Target, a DUF4326 domain-containing protein from Mycobacteriaceae: MPERIQRKRTKGWKTPMCSCGCGTPARYVGRPGKWGNPFQVIETTPGHWSVIDENDVDYTEPPGGWTNKQRAMWKATGLYHNELVQWSEKHMMLPELRGHDLVCWCPLDSPCHADVLLHHANWDDAHA

Starting nanobody: EVQLVESGGGLVQAGGSLRLSCVASGISLHPRVVAWYRQPPGNERDWVATIQFERTEYADSVKGRFTVSRDNAKNTLYLQMNSLEPEDTATYYCWDFDDSIWGQGTLVTVSS

Backbone model:
Amino acid sequence: MPERIQRKRTKGWKTPMCSCGCGTPARYVGRPGKWGNPFQVIETTPGHWSVIDENDVDYTEPPGGWTNKQRAMWKATGLYHNELVQWSEKHMMLPELRGHDLVCWCPLDSPCHADVLLHHANWDDAHA
Amino acid sequence: EVQLVESGGGLVQAGGSLRLSCVASGISLHPRVVAWYRQPPGNERDWVATIQFERTEYADSVKGRFTVSRDNAKNTLYLQMNSLEPEDTATYYCWDFDDSIWGQGTLVTVSS
């Protein structure tokens, strides 16, 4: 079962081998790589979070930002999902992630674009 | 055309339970980030609960009493509300984070 793994900054931490037995490390899907989430959660003032993309377009809905970071993270994840399903080029590359554990910086108890990637990459055509 | 249609609202006594539904058309709710909001009379909309896949999050005021769920076969989002209080009186809306789409709302009135 492929899973999401949180990358750590602790000394000596290394990307684990993928649990599938493929003989390669789990796949990093954060920025600046092609699988990274361009919708960034940024603390724009203390205690307030915004969602801004790499072109400085602001998707923040509450005036002044969310006061709960996880709600901003939900928004960034939803935007990622919407873009992923619309971009045929990235959608056609999803098989490269199938069956592999994915690595990003997001805490495991928080929503993350890697959850979207795990879902879409591992959809079993036999269920179609 | 994308539509979200809430139903299941009504009058209920304090301590009671109610189940709200939000039926989507034109989009698939799974695997989108979808949420329930509520607007008490004379107030702004307040966030209630969010769901994507198996991950859920709840506002502190409803945690332990409300449960959000999804039936993918029916393309329907649910909100199970237990131990209702007069403060839960509001128009309840479903909302799609991905495209920022609101439903029309369903009124819940909790009487003491």

The site was a largely helical surface with a loop, Leu108 to Cys112, beside it. Target Trp74 met side chains from all three nanobody CDRs, with CDR1 also reaching His81 and His119, CDR2 the loop and Asp115, and CDR3 Glu61, Lys75 and Asn82. Residues are numbered sequentially along each chain, not by an antibody scheme.

All structures and binding outcomes here were computed, and none was measured. Each candidate was made from, and compared with, the best design up to that point, its parent.

The first candidate, P31F in CDR1, was predicted to stabilize the complex. Proline had touched only target His81, whereas phenylalanine also reached His119, His120 and Trp123. Neighbouring binder His30 shifted from His119 to Trp123. A broad hydrophobic ring probably suited this cluster of aromatic side chains, and Phe31 was carried forward.

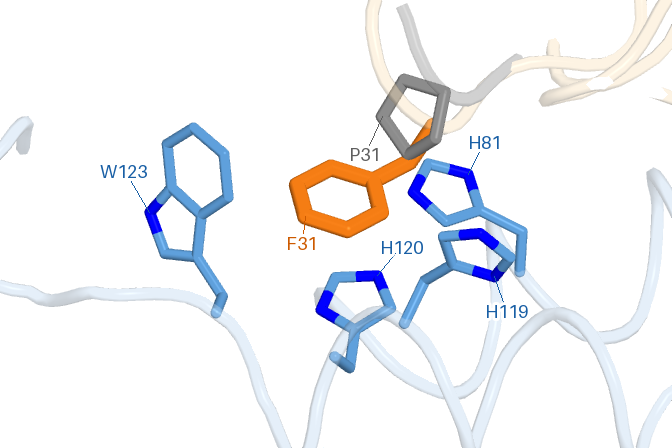
P31F with target His81, His119, His120 and Trp123; in the close-ups the old side chain is gray, the new one orange and the target's residues blue. Each close-up shows one of several predicted models, with close polar atoms joined by dashes; the text counts only contacts that most of the models share.

With E57F in CDR2, predicted affinity was far lower. The glutamate had rested against target Gln70 and Trp74 and hydrogen-bonded to the tryptophan. The mutant could not be placed reliably, so the cause is uncertain, but a rigid ring may have been too bulky here.

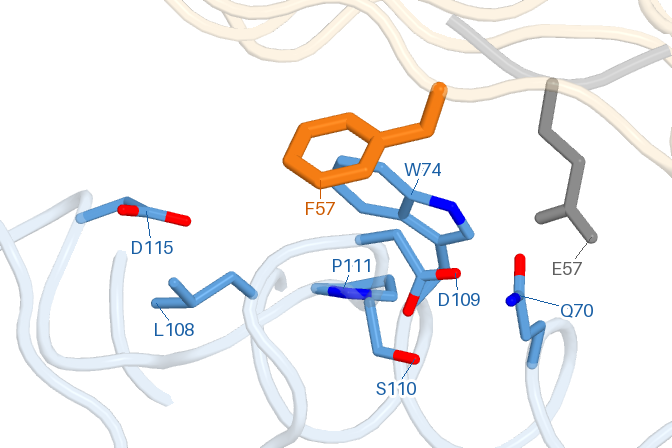
E57F with target Gln70, Trp74 and the Leu108 to Pro111 stretch.

The pair V33F and F53V was predicted to destabilize the complex severely, leaving no dependable binding mode. Binder Val33 had sat against target Trp74, Thr77 and Gly78, and binder Phe53 against Asp115, Val116 and His119. The first mutation might have crowded the helix and the second left a gap, but their effects could not be separated.

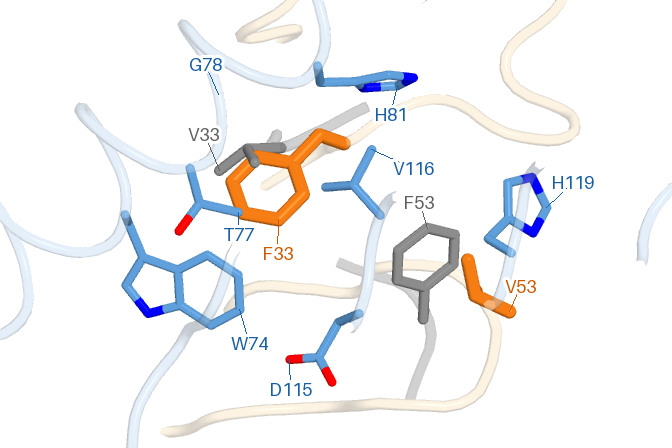
V33F and F53V with target Trp74, Thr77, Gly78, Asp115, Val116 and His119.

F53Y, in CDR2, gave a lower predicted affinity. Tyrosine kept the contacts with target Val116 and His119 but lost Asp115, and binder Asp98 no longer leaned on target His81. The added hydroxyl found no hydrogen-bond partner on the target and may have nudged the ring out of position.

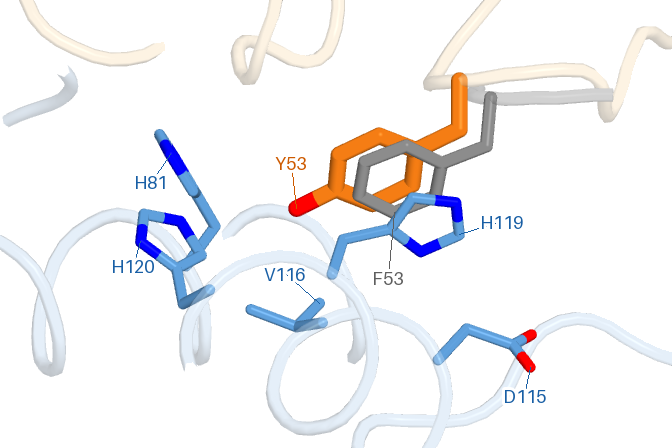
F53Y with target Asp115, Val116 and His119.

Predicted affinity fell sharply with R55I, also in CDR2. The arginine had formed a salt bridge with target Asp115, hydrogen-bonded to the backbone of Leu108 and Asp109, and lain along Trp74, Ser110 and Pro111, though near the like charge of Arg4. No trustworthy complex emerged for the mutant. The lost charge need not have been the cause, since isoleucine also branches close to the backbone and may have fitted poorly against the loop.

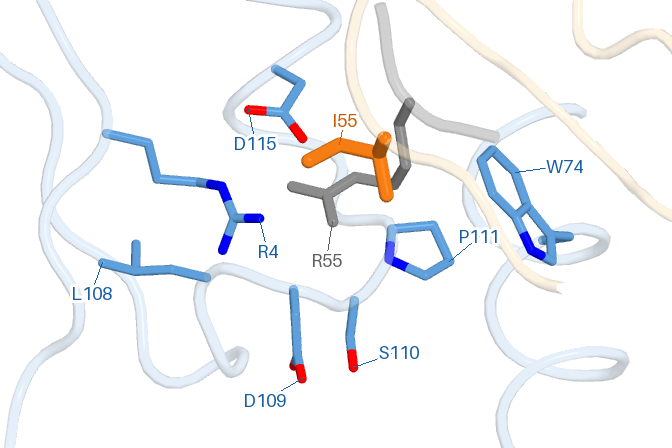
R55I with target Arg4, Trp74, Asp115 and the Leu108 to Pro111 stretch.

F31Y was predicted to destabilize the complex. Tyrosine met the same target residues as phenylalanine, His81, His119, His120 and Trp123, so the contacts did not explain the difference. Partly burying a hydroxyl without a partner is one possible cost.

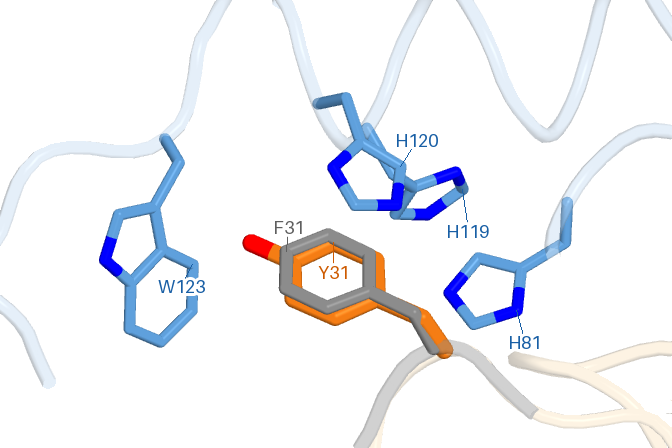
F31Y with target His81, His119, His120 and Trp123.

Combining Q52H in CDR2 with D98N in CDR3 made predicted affinity much higher. Histidine lay against target Trp74, as glutamine had. Asparagine gave up the aspartate's hydrogen bond to target His81 but bonded to the Gly78 backbone, and to Asn82 through both its side chain and its main chain. An amide can donate hydrogen bonds as well as accept them, which may have suited these partners.

Elsewhere, binder Asp99 regained a hydrogen bond to Asn82 and binder Trp95 a contact with Glu61, while some packing against target Trp74, Gly78 and Val116 was lost. Neither mutation could be credited alone, and both entered the parent.

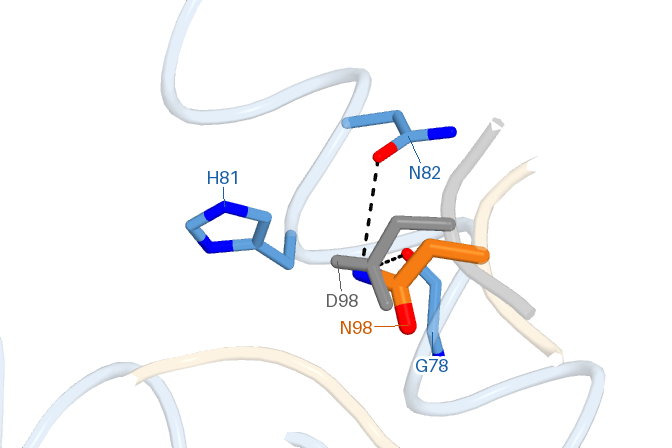
D98N with target Gly78, His81 and Asn82.

T50D in CDR2, together with F97I in CDR3, was predicted to be strongly destabilizing. The contacts did not account for this. Asp50 stayed against target Trp74, added a hydrogen bond to it and formed a salt bridge with Arg71, as did binder Glu57. Ile97 kept phenylalanine's contacts with target Trp74 and Lys75, including the main-chain hydrogen bond to Lys75. Burying a carboxylate or losing the ring could each have outweighed the gains.

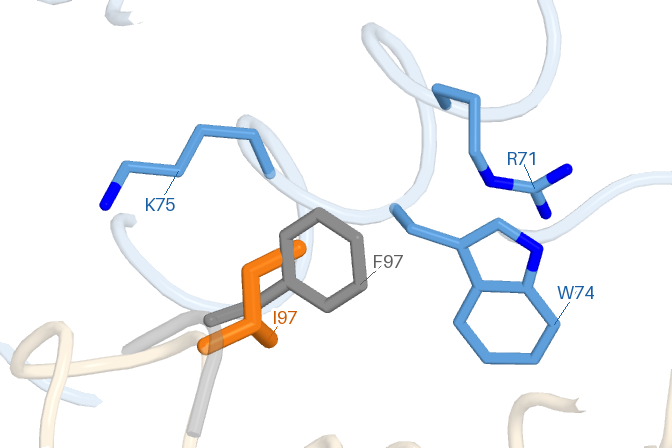
F97I with target Arg71, Trp74 and Lys75.

F97Y left predicted affinity essentially unchanged. Tyrosine preserved the packing against target Trp74 and Lys75 and the main-chain hydrogen bond. This position apparently had room for a hydroxyl but no use for it, and the parent kept Phe97.

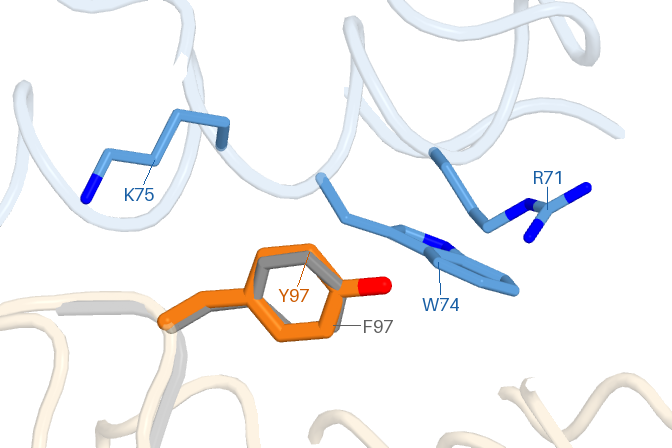
F97Y with target Arg71, Trp74 and Lys75.

Lengthening a CDR3 side chain with D99E lowered predicted affinity. Aspartate had hydrogen-bonded to target Asn82, whereas glutamate only grazed it. With the charge unchanged, the extra methylene probably carried the carboxylate out of bonding position.

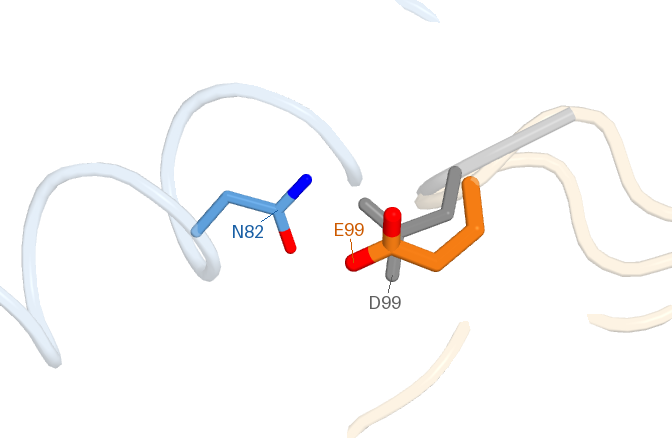
D99E with target Asn82.

R55L was predicted to leave the complex about as stable as before. Leucine lost the salt bridge to target Asp115 and the hydrogen bonds to the loop backbone, but still lay along Trp74, Asp109, Ser110 and Pro111. It also removed the positive charge near target Arg4, which may have offset the losses. Charge was thus dispensable, and the result with isoleucine more likely reflected shape, although the parents differed. Arg55 stayed.

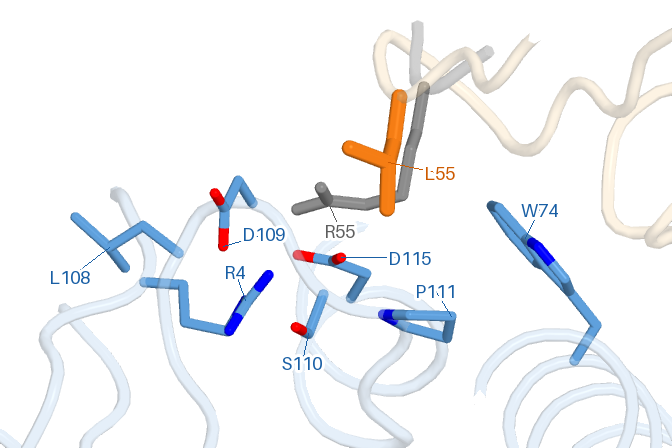
R55L with target Arg4, Trp74, Asp115 and the Leu108 to Pro111 stretch.

For E57L, predicted affinity was higher. Glutamate's hydrogen bond to target Trp74 and its contact with Gln70 gave way to leucine packing against Trp74 and Pro111. The neighbours rearranged too: framework Trp47 reached Trp74, binder His52 moved from Trp74 to Pro111, and binder Arg55 left Trp74. A medium-sized aliphatic side chain seemed to suit these nonpolar rings, fitting where phenylalanine presumably could not. This candidate became the parent.

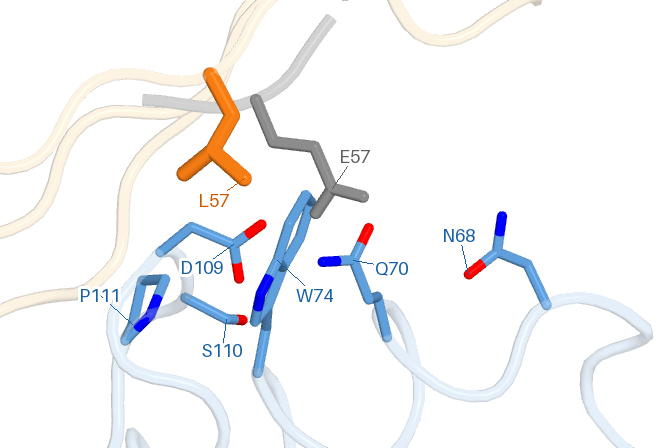
E57L with target Gln70, Trp74 and Pro111.

H52L was predicted to destabilize the complex greatly, and its orientation on the target was unresolved. Histidine's contact in the parent had been target Pro111, which hardly explained so large an effect. Both histidine and the original glutamine end in a flat, polar group, and leucine may have lacked that shape or polarity.

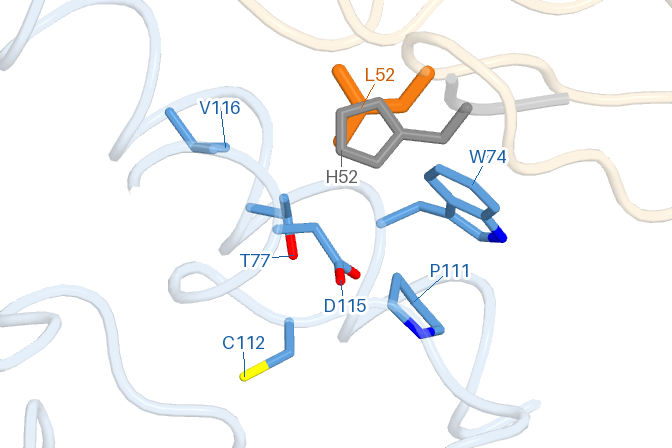
H52L with target Trp74, Pro111, Cys112 and Asp115.

A candidate carrying V33T and H52K had a far lower predicted affinity and no reliable pose. Threonine put a hydroxyl where binder Val33 had met target Trp74 and Thr77, and lysine put a charge where binder His52 had met Pro111. This candidate alone could not show which mattered.

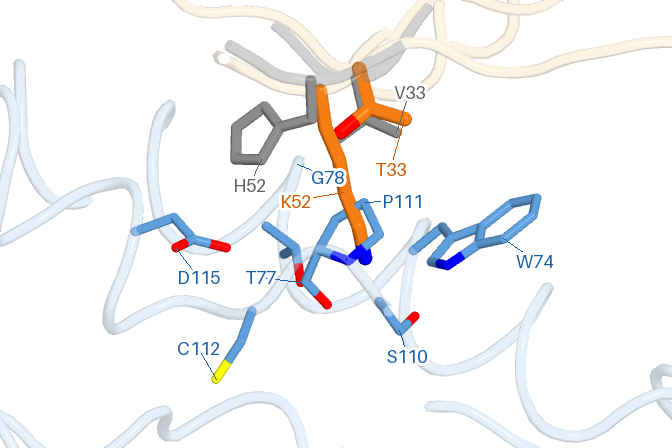
H52K and V33T laid onto the parent's pose, with target Trp74, Thr77 and Pro111.

F53L with F97W was also predicted to be heavily destabilizing, with no well-defined complex. Binder Phe53 had covered target Asp115 and His119, and binder Phe97 had lain against Arg71, Trp74 and Lys75. Leucine may have covered too little, or tryptophan demanded too much room beside the helix.

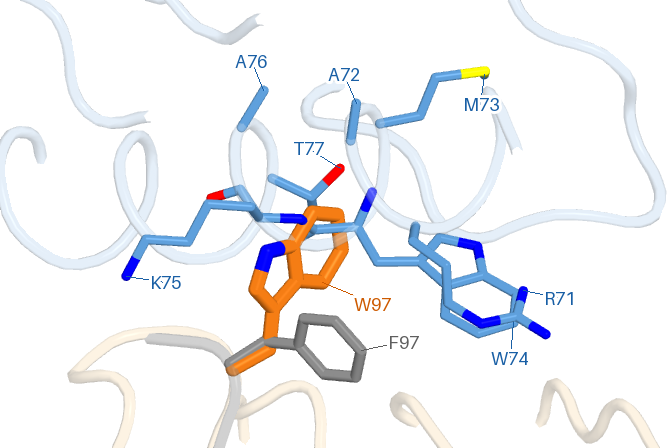
F97W laid onto the parent's pose, with target Arg71, Trp74 and Lys75.

Predicted affinity dropped steeply when F97R was paired with S100T in CDR3, and the binding mode was again uncertain. Arginine would have brought a positive charge close to target Arg71 and Lys75. Threonine's methyl might have disturbed the hydrogen bonds from binder Ser100 to target Glu61 and Lys75. Neither mutation was tested alone.

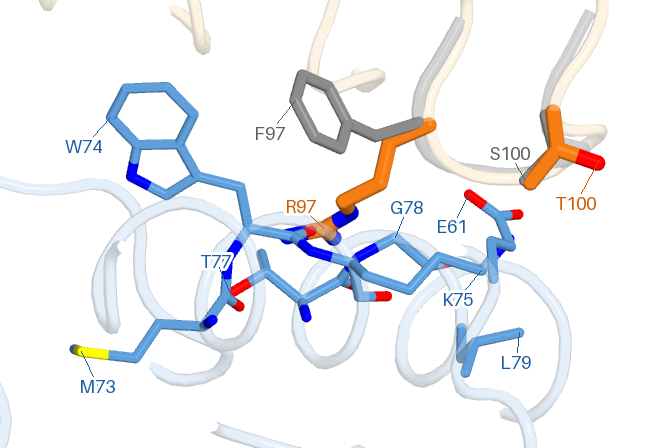
F97R and S100T laid onto the parent's pose, with target Glu61, Trp74 and Lys75.

H52K by itself was predicted to destabilize the complex severely and yielded no credible pose. It could therefore account for the earlier result with V33T, whose own effect remained unknown. A long, charged side chain apparently replaced the ring against target Pro111 no better than leucine had.

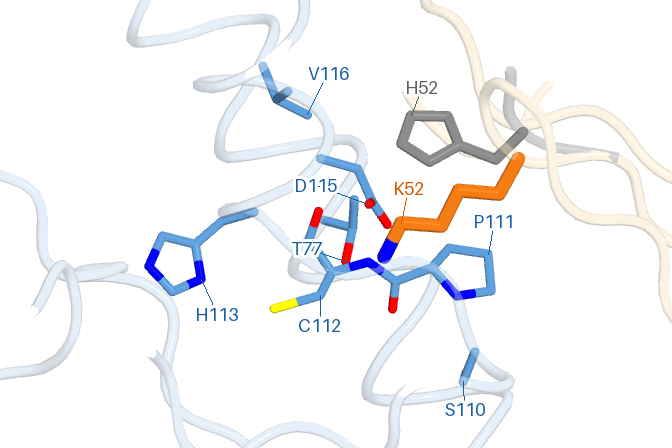
H52K laid onto the parent's pose, with target Pro111, Cys112 and Asp115.

R55K made no appreciable difference to predicted affinity. Lysine retained the salt bridge to target Asp115, the hydrogen bond to the Leu108 backbone and the contact with Ser110, and it too sat near Arg4. It seemed to do much the same job as arginine and was not adopted.

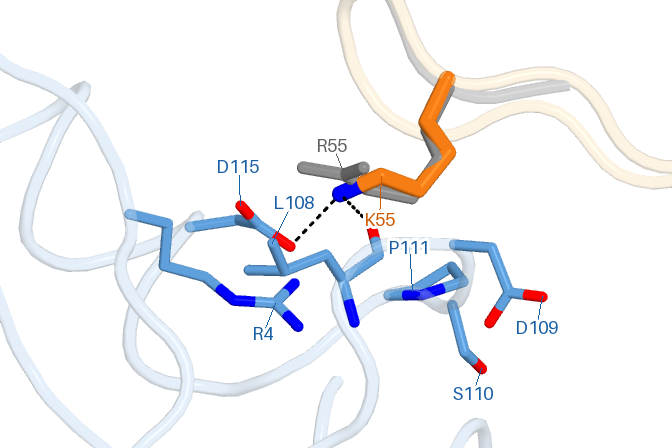
R55K with target Arg4, Leu108, Asp109, Ser110 and Asp115.

The best design overall carried P31F, Q52H, E57L and D98N. Its interface was modelled with confidence, and its predicted affinity was far higher than that of the starting nanobody.

Final sequence: EVQLVESGGGLVQAGGSLRLSCVASGISLHFRVVAWYRQPPGNERDWVATIHFERTLYADSVKGRFTVSRDNAKNTLYLQMNSLEPEDTATYYCWDFNDSIWGQGTLVTVSS

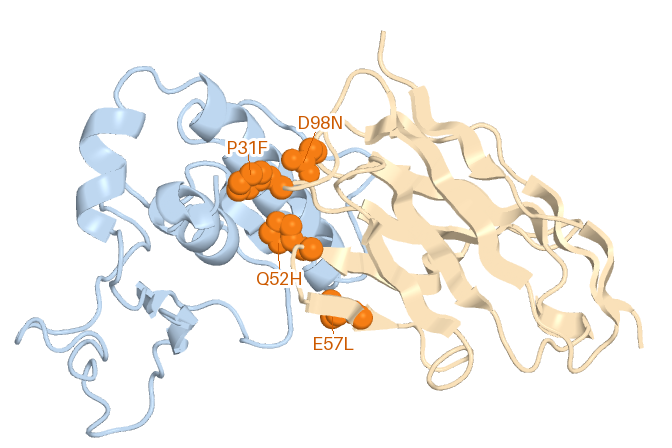
The final complex, with the target pale blue, the binder pale orange and the side chains that differ from the start as orange spheres.

The predictions favored a binder that surrounded target Trp74 with largely nonpolar side chains, supplied here by Val33, Trp47, Thr50, Leu57 and Phe97. Leucine at binder position 57, bridging Trp74 and Pro111, was preferred to glutamate and especially to phenylalanine. Positions 31 and 53, facing the target's histidines, favored phenylalanine over tyrosine, while position 97 accepted either ring. Position 55 tolerated arginine, lysine or leucine along the target's loop.

Polar contacts rewarded precise geometry. The predictions favored His52 against target Pro111 and Asn98 against Gly78 and Asn82, a gain seen only as a pair, along with the short Asp99 bonding to Asn82. They argued against leucine or lysine at binder position 52, isoleucine at 55 and glutamate at 99. Changes at 33, 50 and 100, and other replacements at 53 and 97, fared badly only in double mutants, so those warnings were less certain.